The target was a phage tail terminator family protein from Fusobacterium, possibly a single domain of it.

Target sequence: MKWIDIRNALNKIISEKLKVNPYSEDIDNIKKPCFYIDLIGYKKEFNSEHRELKTIDIDVIYYPKTNGKLTNAEILENLENLDNALEIEGRKVLQVLDRFLTLRNTDIKIVDRVGHYVFSLSLYDLYGKTVDYELIKDLKLRF

Starting minibinder, 66 residues: GRRYEEALDRLLLYLERIGSPNLTPEEAEAAMRRASEELDADPDAVVIIPLRALDGTSRRATVTRN

Predicted starting complex, target first:
């Protein structure tokens, strides 16, 4: 699973559910209001012989249309809408391809009249075998 | 050992595929370490890790030793 797959999933939620223009890398012109998807951190943790953990830190930035005393209200409303859209059945989850990734350490803040929705994703990169885990009700583990 | 790491990897993949229930990867590792300790103390034990899929259905991981 690649960053572009995660970015595309976020773009789809923002455009289709929120009806706001999403932008990401290589933007020459943005049209406000919009969300901008920023990769702020990407780490690979120590590999065992058969797994790699990737931690991805994301900042979804909201650029408001207004510039005045109602600007913070606009920002907070749009960040809350994004927060609600990143839920499936009450869980903070983003579906990316065939995976459901849990959002962690979600932080909502306003800095210099720009909104920030910051979170982390963790995912394991495993070994090329395909198993239909969705059909398994009882995962049998032996060791 | 290698069998423990393979079992942990299967659990973590399972959690990602059923929709990442209430367990984080770190909590799943802790649950597997606790299961390993229980099985060291009683190799005939059957350790259940209760899980939930994003669709609301109950799932589980059943952990045993040879």
């Amino acid at each position: 699973m690649k960053w572009i797959d995660i970015r595309n999933a976020l773009n789809k939620i923002i455009s289709e559910k929120l009806k706001v223009n999403p932008y990401s890398e290589d933007i020459d012109n943005i049209k406000k209001p919009c969300f901008y998807i920023d990769l702020i951190g990407y780490k690979k943790e120590f590999n065992s012989e058969h797994r790699e953990l990737k931690t991805i830190d994301i900042d979804v930035i909201y650029y408001p249309k207004t510039n005045g005393k109602l600007t913070n209200a606009e920002i907070l409303e749009n960040l809350e809408n994004l927060d609600n859209a990143l839920e499936i059945e009450g869980r903070k989850v983003l579906q990316v391809l065939d995976r459901f990734l849990t959002l962690r350490n979600t932080d909502i803040k306003i800095v210099d009249r720009v909104g920030h929705y910051v979170f982390s994703l963790s995912l394991y990169d495993l070994y090329g075998k395909t198993v239909d885990y969705e059909l398994i009700k009882d995962l049998k583990l032996r060791f | 050992g290698r069998r423990y790491e393979e079992a942990l990897d299967r659990l973590l993949l399972y959690l990602e595929r059923i929709g990442s229930p209430n367990l984080t990867p770190e909590e799943a590792e802790a649950a597997m370490r606790r299961a390993s300790e229980e099985l060291d103390a009683d190799p005939d034990a059957v350790v259940i890790i209760p899980l939930r899929a994003l669709d609301g259905t109950s799932r589980r991981a059943t952990v045993t030793r040879n």

All structures and binding changes described here were predicted by computation, and none was observed in an experiment.

Round 1 made the replacement A7F in the binder's first helix, and it ranked worse than the starting design, which remained the reference. A methyl group became a bulky aromatic ring. Neither design could be placed reliably on the target, so no contact could account for the loss.

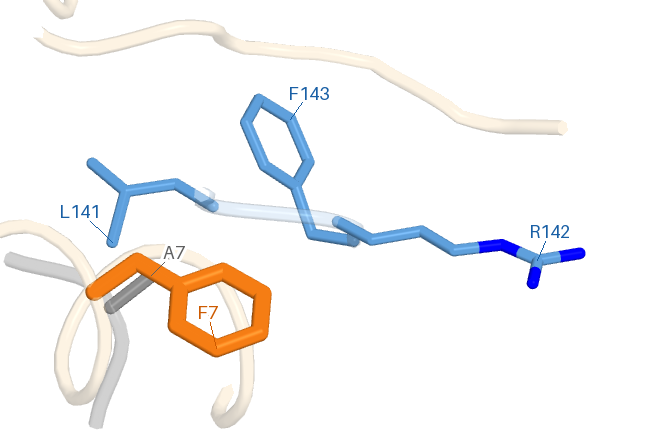
A7F with target L141, R142 and F143, showing the old side chain in gray, the new one in orange and target residues in blue. Each close-up shows one of several predicted models, with close polar atoms joined by dashes; only those that persist from model to model count as bonds in the text.

Round 2 tried S20V/L54P, both in binder loops, and ranked about level with the reference. Valine replaced a small polar side chain with a branched nonpolar one, and proline restricted the backbone. The binding mode stayed uncertain, and the pair was not kept.

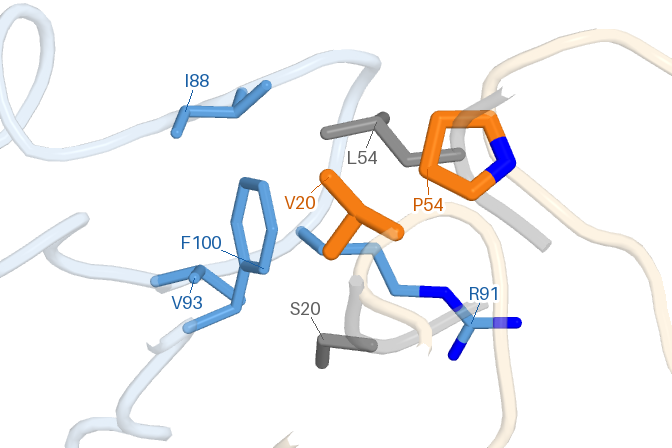
S20V/L54P with target I88, R91, V93 and F100, the old binder superimposed on the new pose.

In round 3, R59I in the binder's second strand was predicted to be harmless but no help. Isoleucine generally suits a strand, yet trading a positive charge for it produced no dependable interface. The arginine stayed.

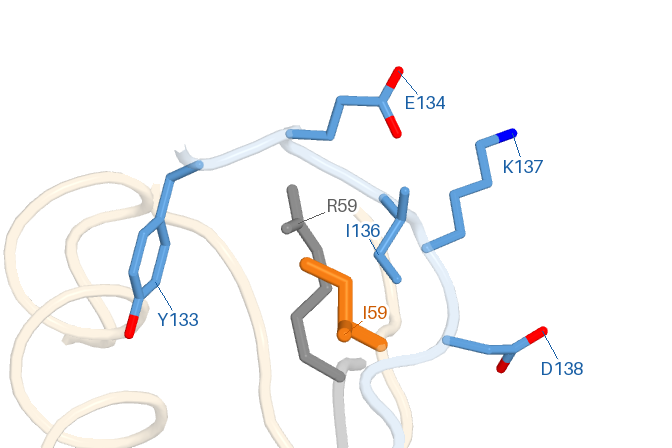
R59I with target Y133, E134, I136, K137 and D138.

Round 4, L8V/V63M, left the ranking essentially unchanged. It shortened a hydrophobic side chain in the first helix and lengthened one in the second strand. The binder still had no settled position, and neither replacement was retained.

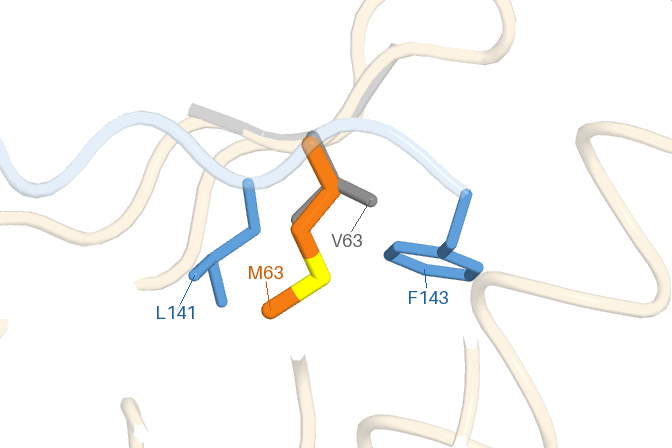
V63M with target L141 and F143.

Round 5 introduced Y14F/S20A, which was expected neither to help nor to hurt. Each replacement removed a hydroxyl, one from the first helix and one from the following loop. There were no trustworthy contacts to compare, and the reference stood.

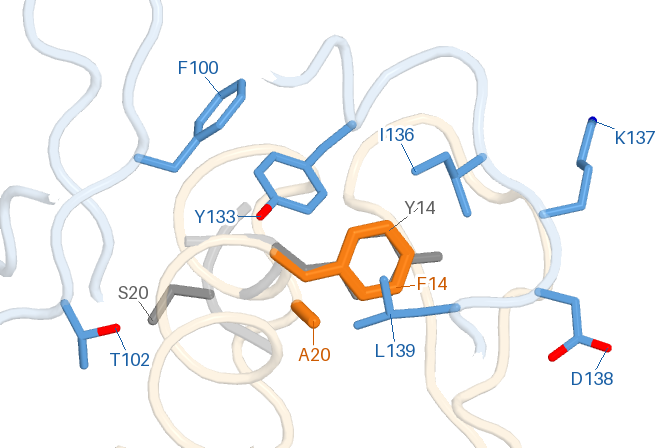
Y14F/S20A with target residues including F100, Y133, I136 and L139.

In round 6, L13A ranked about the same as the reference and was set aside. Most of a hydrophobic side chain was cut from the first helix. With the interface undefined, this tolerance said little about what the position could contribute in a bound complex.

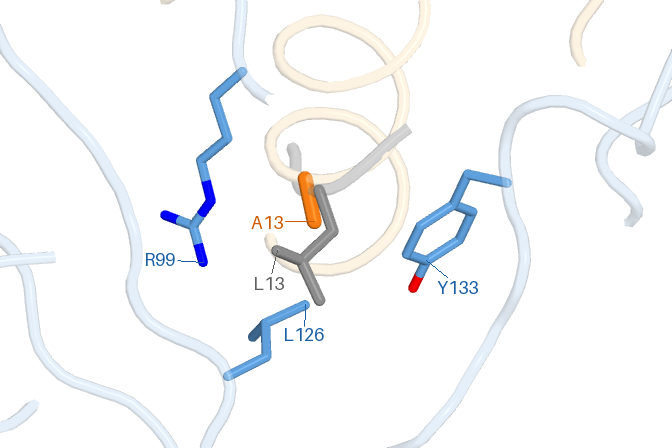
L13A with target R99, L126 and Y133.

Round 7 combined Y14F/L15V in the first helix and was predicted to leave binding much as it was. Removing the tyrosine hydroxyl, this time beside a smaller aliphatic neighbour, again left the docking unresolved. The pair was dropped.

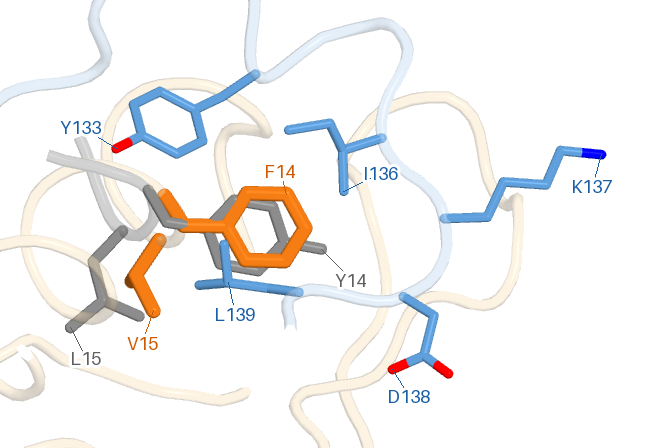
Y14F/L15V with target Y133, I136, K137, D138 and L139.

Round 8, E16K/R60M/A61S, was inferior by the score and was discarded. It reversed a charge in the first helix, and removed a charge and added a hydroxyl in the second strand. Neither complex was modelled reliably, and the loss could not be assigned to any one replacement.

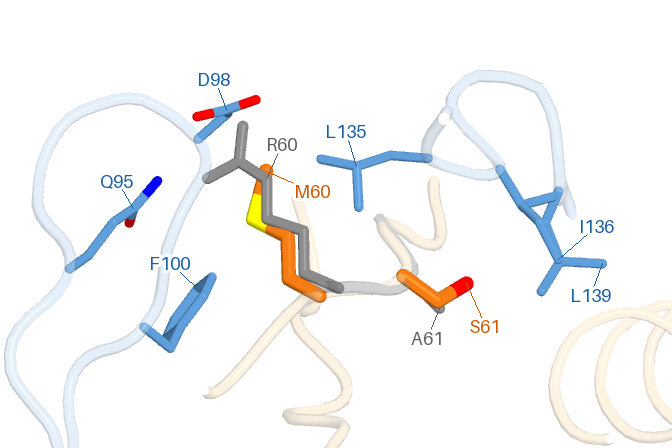
R60M/A61S with target residues including D98, F100, L135 and L139, the old binder overlaid on the new pose.

Round 9 tested E6V/L13A/T57N, which made no appreciable difference to the ranking. The first helix lost an acid and a leucine, while the second strand exchanged one polar residue for another. Where the binder sat remained unclear, and the reference was unchanged.

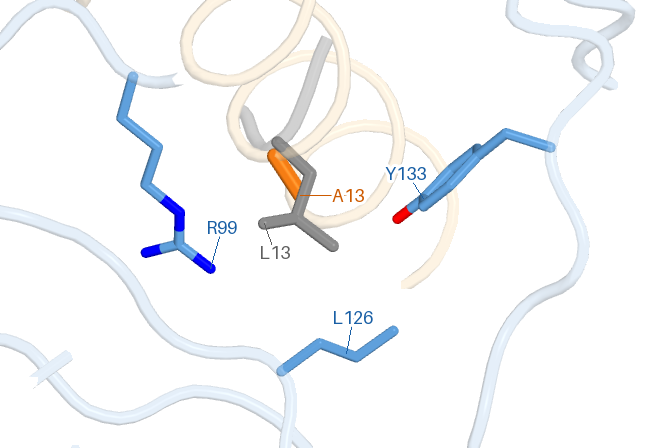
L13A shown with target R99, L126 and Y133.

In round 10, A7F/R10F/G19M was predicted to weaken binding and was not kept. Two aromatic rings on the first helix and a methionine in the next loop added hydrophobic surface without establishing a binding mode. The result agreed with that of A7F alone, although the other replacements may have contributed.

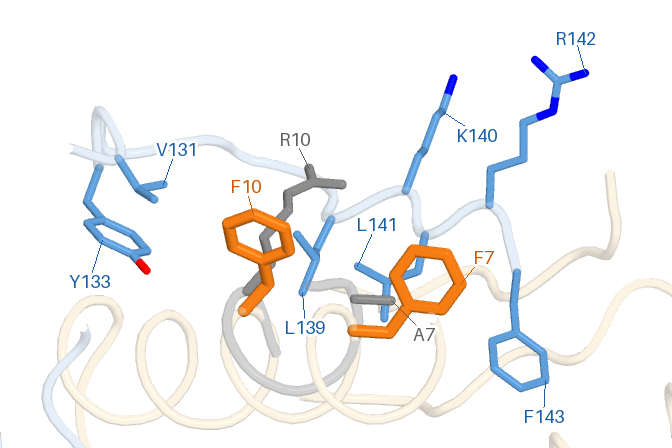
A7F/R10F with target residues including Y133, L139, L141 and F143.

Round 11 made N22F and ranked on a par with the reference. An aromatic ring in place of a loop amide gave the binder no clearer position on the target, so the asparagine remained.

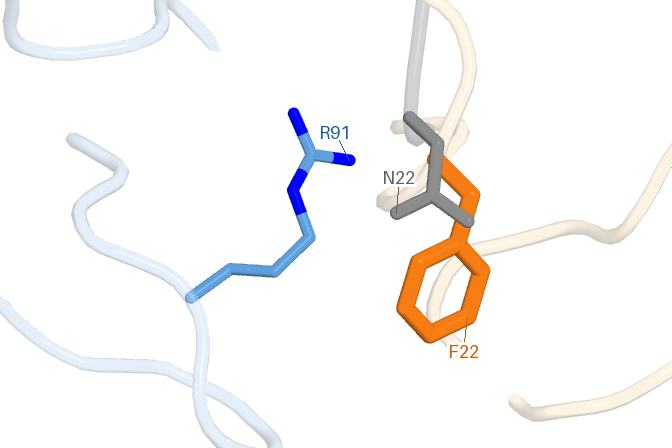
N22F with target R91.

Round 12, Y4F, was neutral by the score. It preserved the ring near the start of the first helix and removed only its hydroxyl. Contacts were uncertain before and after, and the starting design was still the reference.

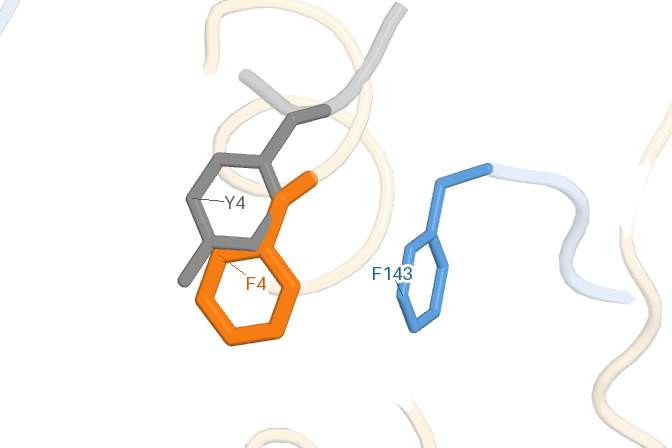
Y4F with target F143.

In round 13, P25G in the binder's second helix was predicted to be helpful and became the reference. The binder now adopted a credible position on the target, although its G25 only grazed target Y124. So slight a contact did not explain the gain. Removing the rigid proline may have let the helix and preceding loop adjust, or made room for the target to approach.

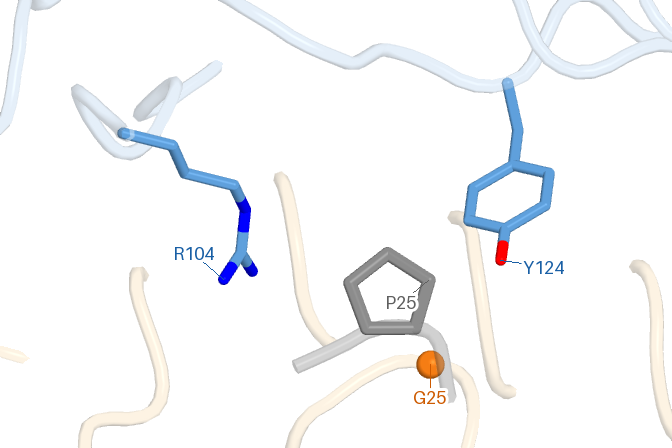
P25G with target R104 and Y124.

Round 14 added L13W/Y14H/R65H and ranked far better. In the first helix, binder L13 had rested against target R99, L126 and V131, whereas W13 lay against target Y133, E134 and L135. Binder Y14 had hydrogen-bonded to the backbone of target I136 and touched L139. H14 bonded instead to the backbone of target E134, kept L139 and added L135. In the second strand, binder R65 had packed against target F143 and bonded to its backbone, while H65 hardly reached it. Elsewhere, binder R17 gained contact with target D98 and R99, and binder D9 lost its packing against target R51.

A plausible reading was that the broad indole and the compact, hydrogen-bonding imidazole suited this partly hydrophobic target loop, outweighing the contacts lost. No replacement was isolated, however, and all three entered the reference.

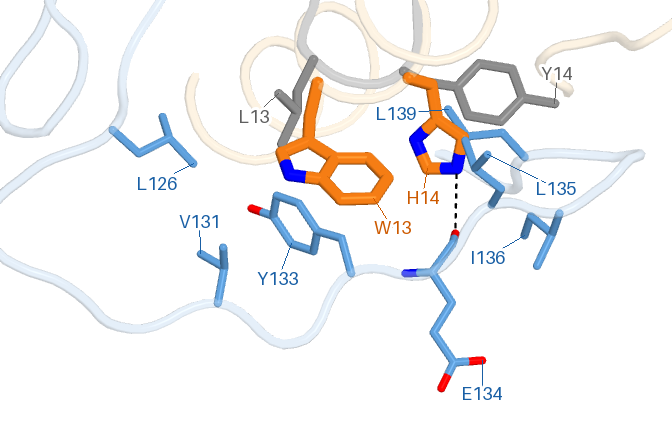
L13W/Y14H with target residues including Y133, E134, L135, I136 and L139.

Round 15, D9S/I18E in the first helix, was expected to hurt greatly. Binder D9 had formed salt bridges with target R51 and K129 and leaned on L126, and binder I18 had lightly brushed target F100 and L135. The variant could no longer be placed with confidence. Serine could not supply the charge for those bridges, and glutamate may have been unwelcome near two hydrophobic side chains. Either could have caused the loss, and both were rejected.

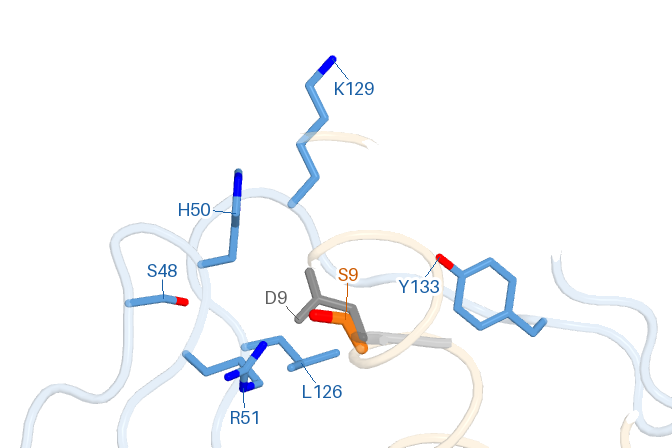
D9S with target residues including R51, L126 and K129.

In round 16, R10E/E16R/R60I was far inferior by the score. In the first helix, binder R10 had lain against target Y133 and L141 and bonded to the backbone of K140. Binder E16 had made a salt bridge with target R99, contact with L123 and hydrogen bonds to the backbones of F100 and Y124. In the second strand, binder R60 had paired its backbone with target K137 and L139 and formed a salt bridge with D138.

The variant had no reliable binding mode and was discarded. Two charge reversals and a charge removal probably spoiled the electrostatic match, though their separate effects were unknown. Round 8, which also made binder position 16 positive and position 60 nonpolar, had gone in the same direction.

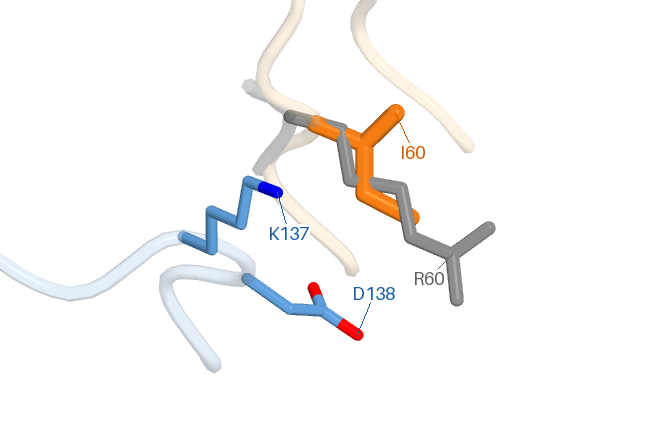
R60I with target K137 and D138, the variant superimposed on the earlier design's pose.

Round 17 tried L11Y/W13M in the first helix and was predicted to weaken binding sharply. Binder L11 had only skimmed target L139 and L141, and Y11 packed against L141. Binder M13 gave up the tryptophan's contacts with target Y133, E134 and L135 for R99 and L126, much like the original leucine. Binder H14 lost its hold on target E134 and L135, and binder R10 lost target Y133, which now met binder R17 and hydrogen-bonded to H14.

Together with round 14, this suggested that tryptophan helped organize the contacts along the target loop, although a cost from the larger tyrosine could not be excluded. The reference stayed as it was.

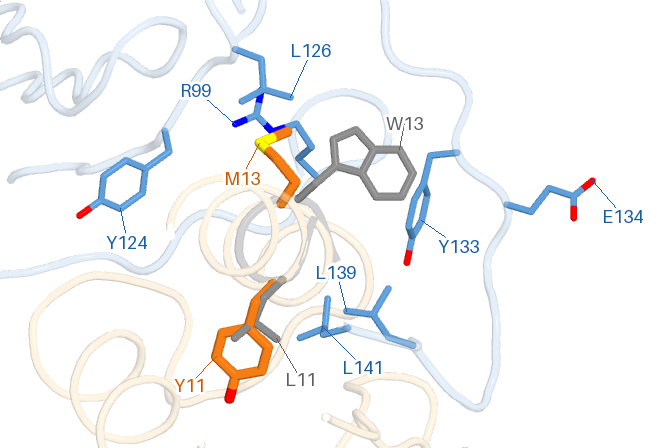
L11Y/W13M with target residues including R99, L126, Y133, E134 and L141.

Round 18, L54I/N66L, was predicted to strengthen binding. Binder loop residue L54 had contacted target I88, E89, R91 and F100, and I54 stayed in that patch while exchanging R91 for V93. At the binder's C-terminus, N66 had touched target R142. L66 kept that contact, packed against target F143 and made a backbone-to-backbone hydrogen bond with it. Binder E26 also gained a salt bridge with target R104. A more hydrophobic fit in the loop, longer strand pairing or both may have produced the gain, and the two replacements were carried forward together.

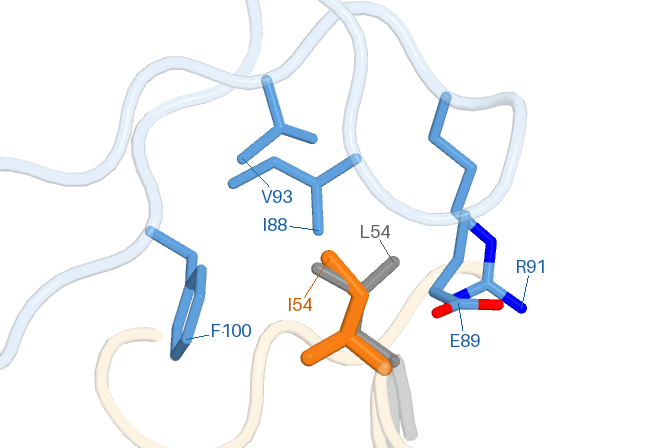
L54I with target I88, E89, R91, V93 and F100.

In round 19, E29H in the second helix ranked about the same as the reference. Binder E29 had hydrogen-bonded to target Y124, and H29 kept that bond while adding one to target N47. The site appeared to accept either polar side chain, with no evident benefit from the added bond. The glutamate was retained.

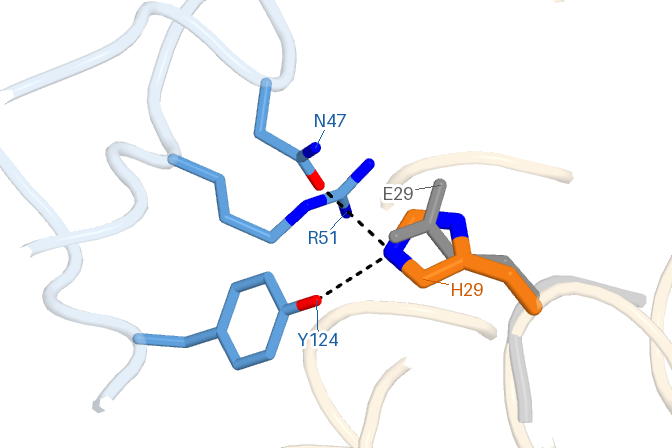
E29H with target N47, R51 and Y124.

The best design overall came from round 18 and carried L13W/Y14H/P25G/L54I/R65H/N66L. It ranked far better than the start and had a confidently predicted interface.

Final sequence: GRRYEEALDRLLWHLERIGSPNLTGEEAEAAMRRASEELDADPDAVVIIPLRAIDGTSRRATVTHL

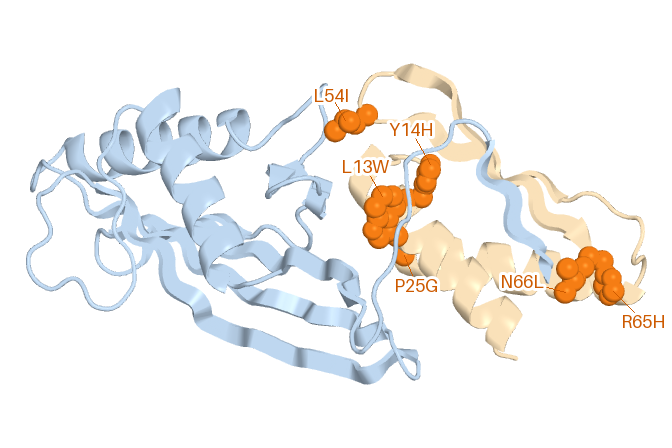
The whole final complex, with the target in pale blue, the binder in pale orange and side chains that differ from the start as orange spheres.

Taken together, the predictions favored a binder that held the target's C-terminal stretch with both a strand and helices. Binder R60, T62, T64 and L66 paired their backbones with target K137, L139, L141 and F143. Binder A7, M32 and V63 supplied nonpolar surface against target L141 and F143, with binder Y4 and L39 also covering that phenylalanine. Along target Y133 to I136, the preferred combination was a large aromatic at binder position 13 and a hydrogen-bonding ring at 14, whose partner in the final model was the backbone of target I136. A branched hydrophobic residue at binder position 54 suited target I88, V93 and F100, and glycine was favored over proline at binder position 25.

Around this packing, the predictions favored complementary charges: binder E5 and D9 against target R51, binder D9 against target K129, binder E16 against target R99 and binder E26 against target R104, with binder R17 and R60 facing target D98 and D138, respectively. They disfavored phenylalanine at binder position 7, though it was tried only before the binding mode was defined. The largest predicted losses came from combinations that removed or reversed the charges at binder positions 9, 10, 16 and 60, or gave up W13, so these were the changes to avoid, with the caveat that none was tested alone.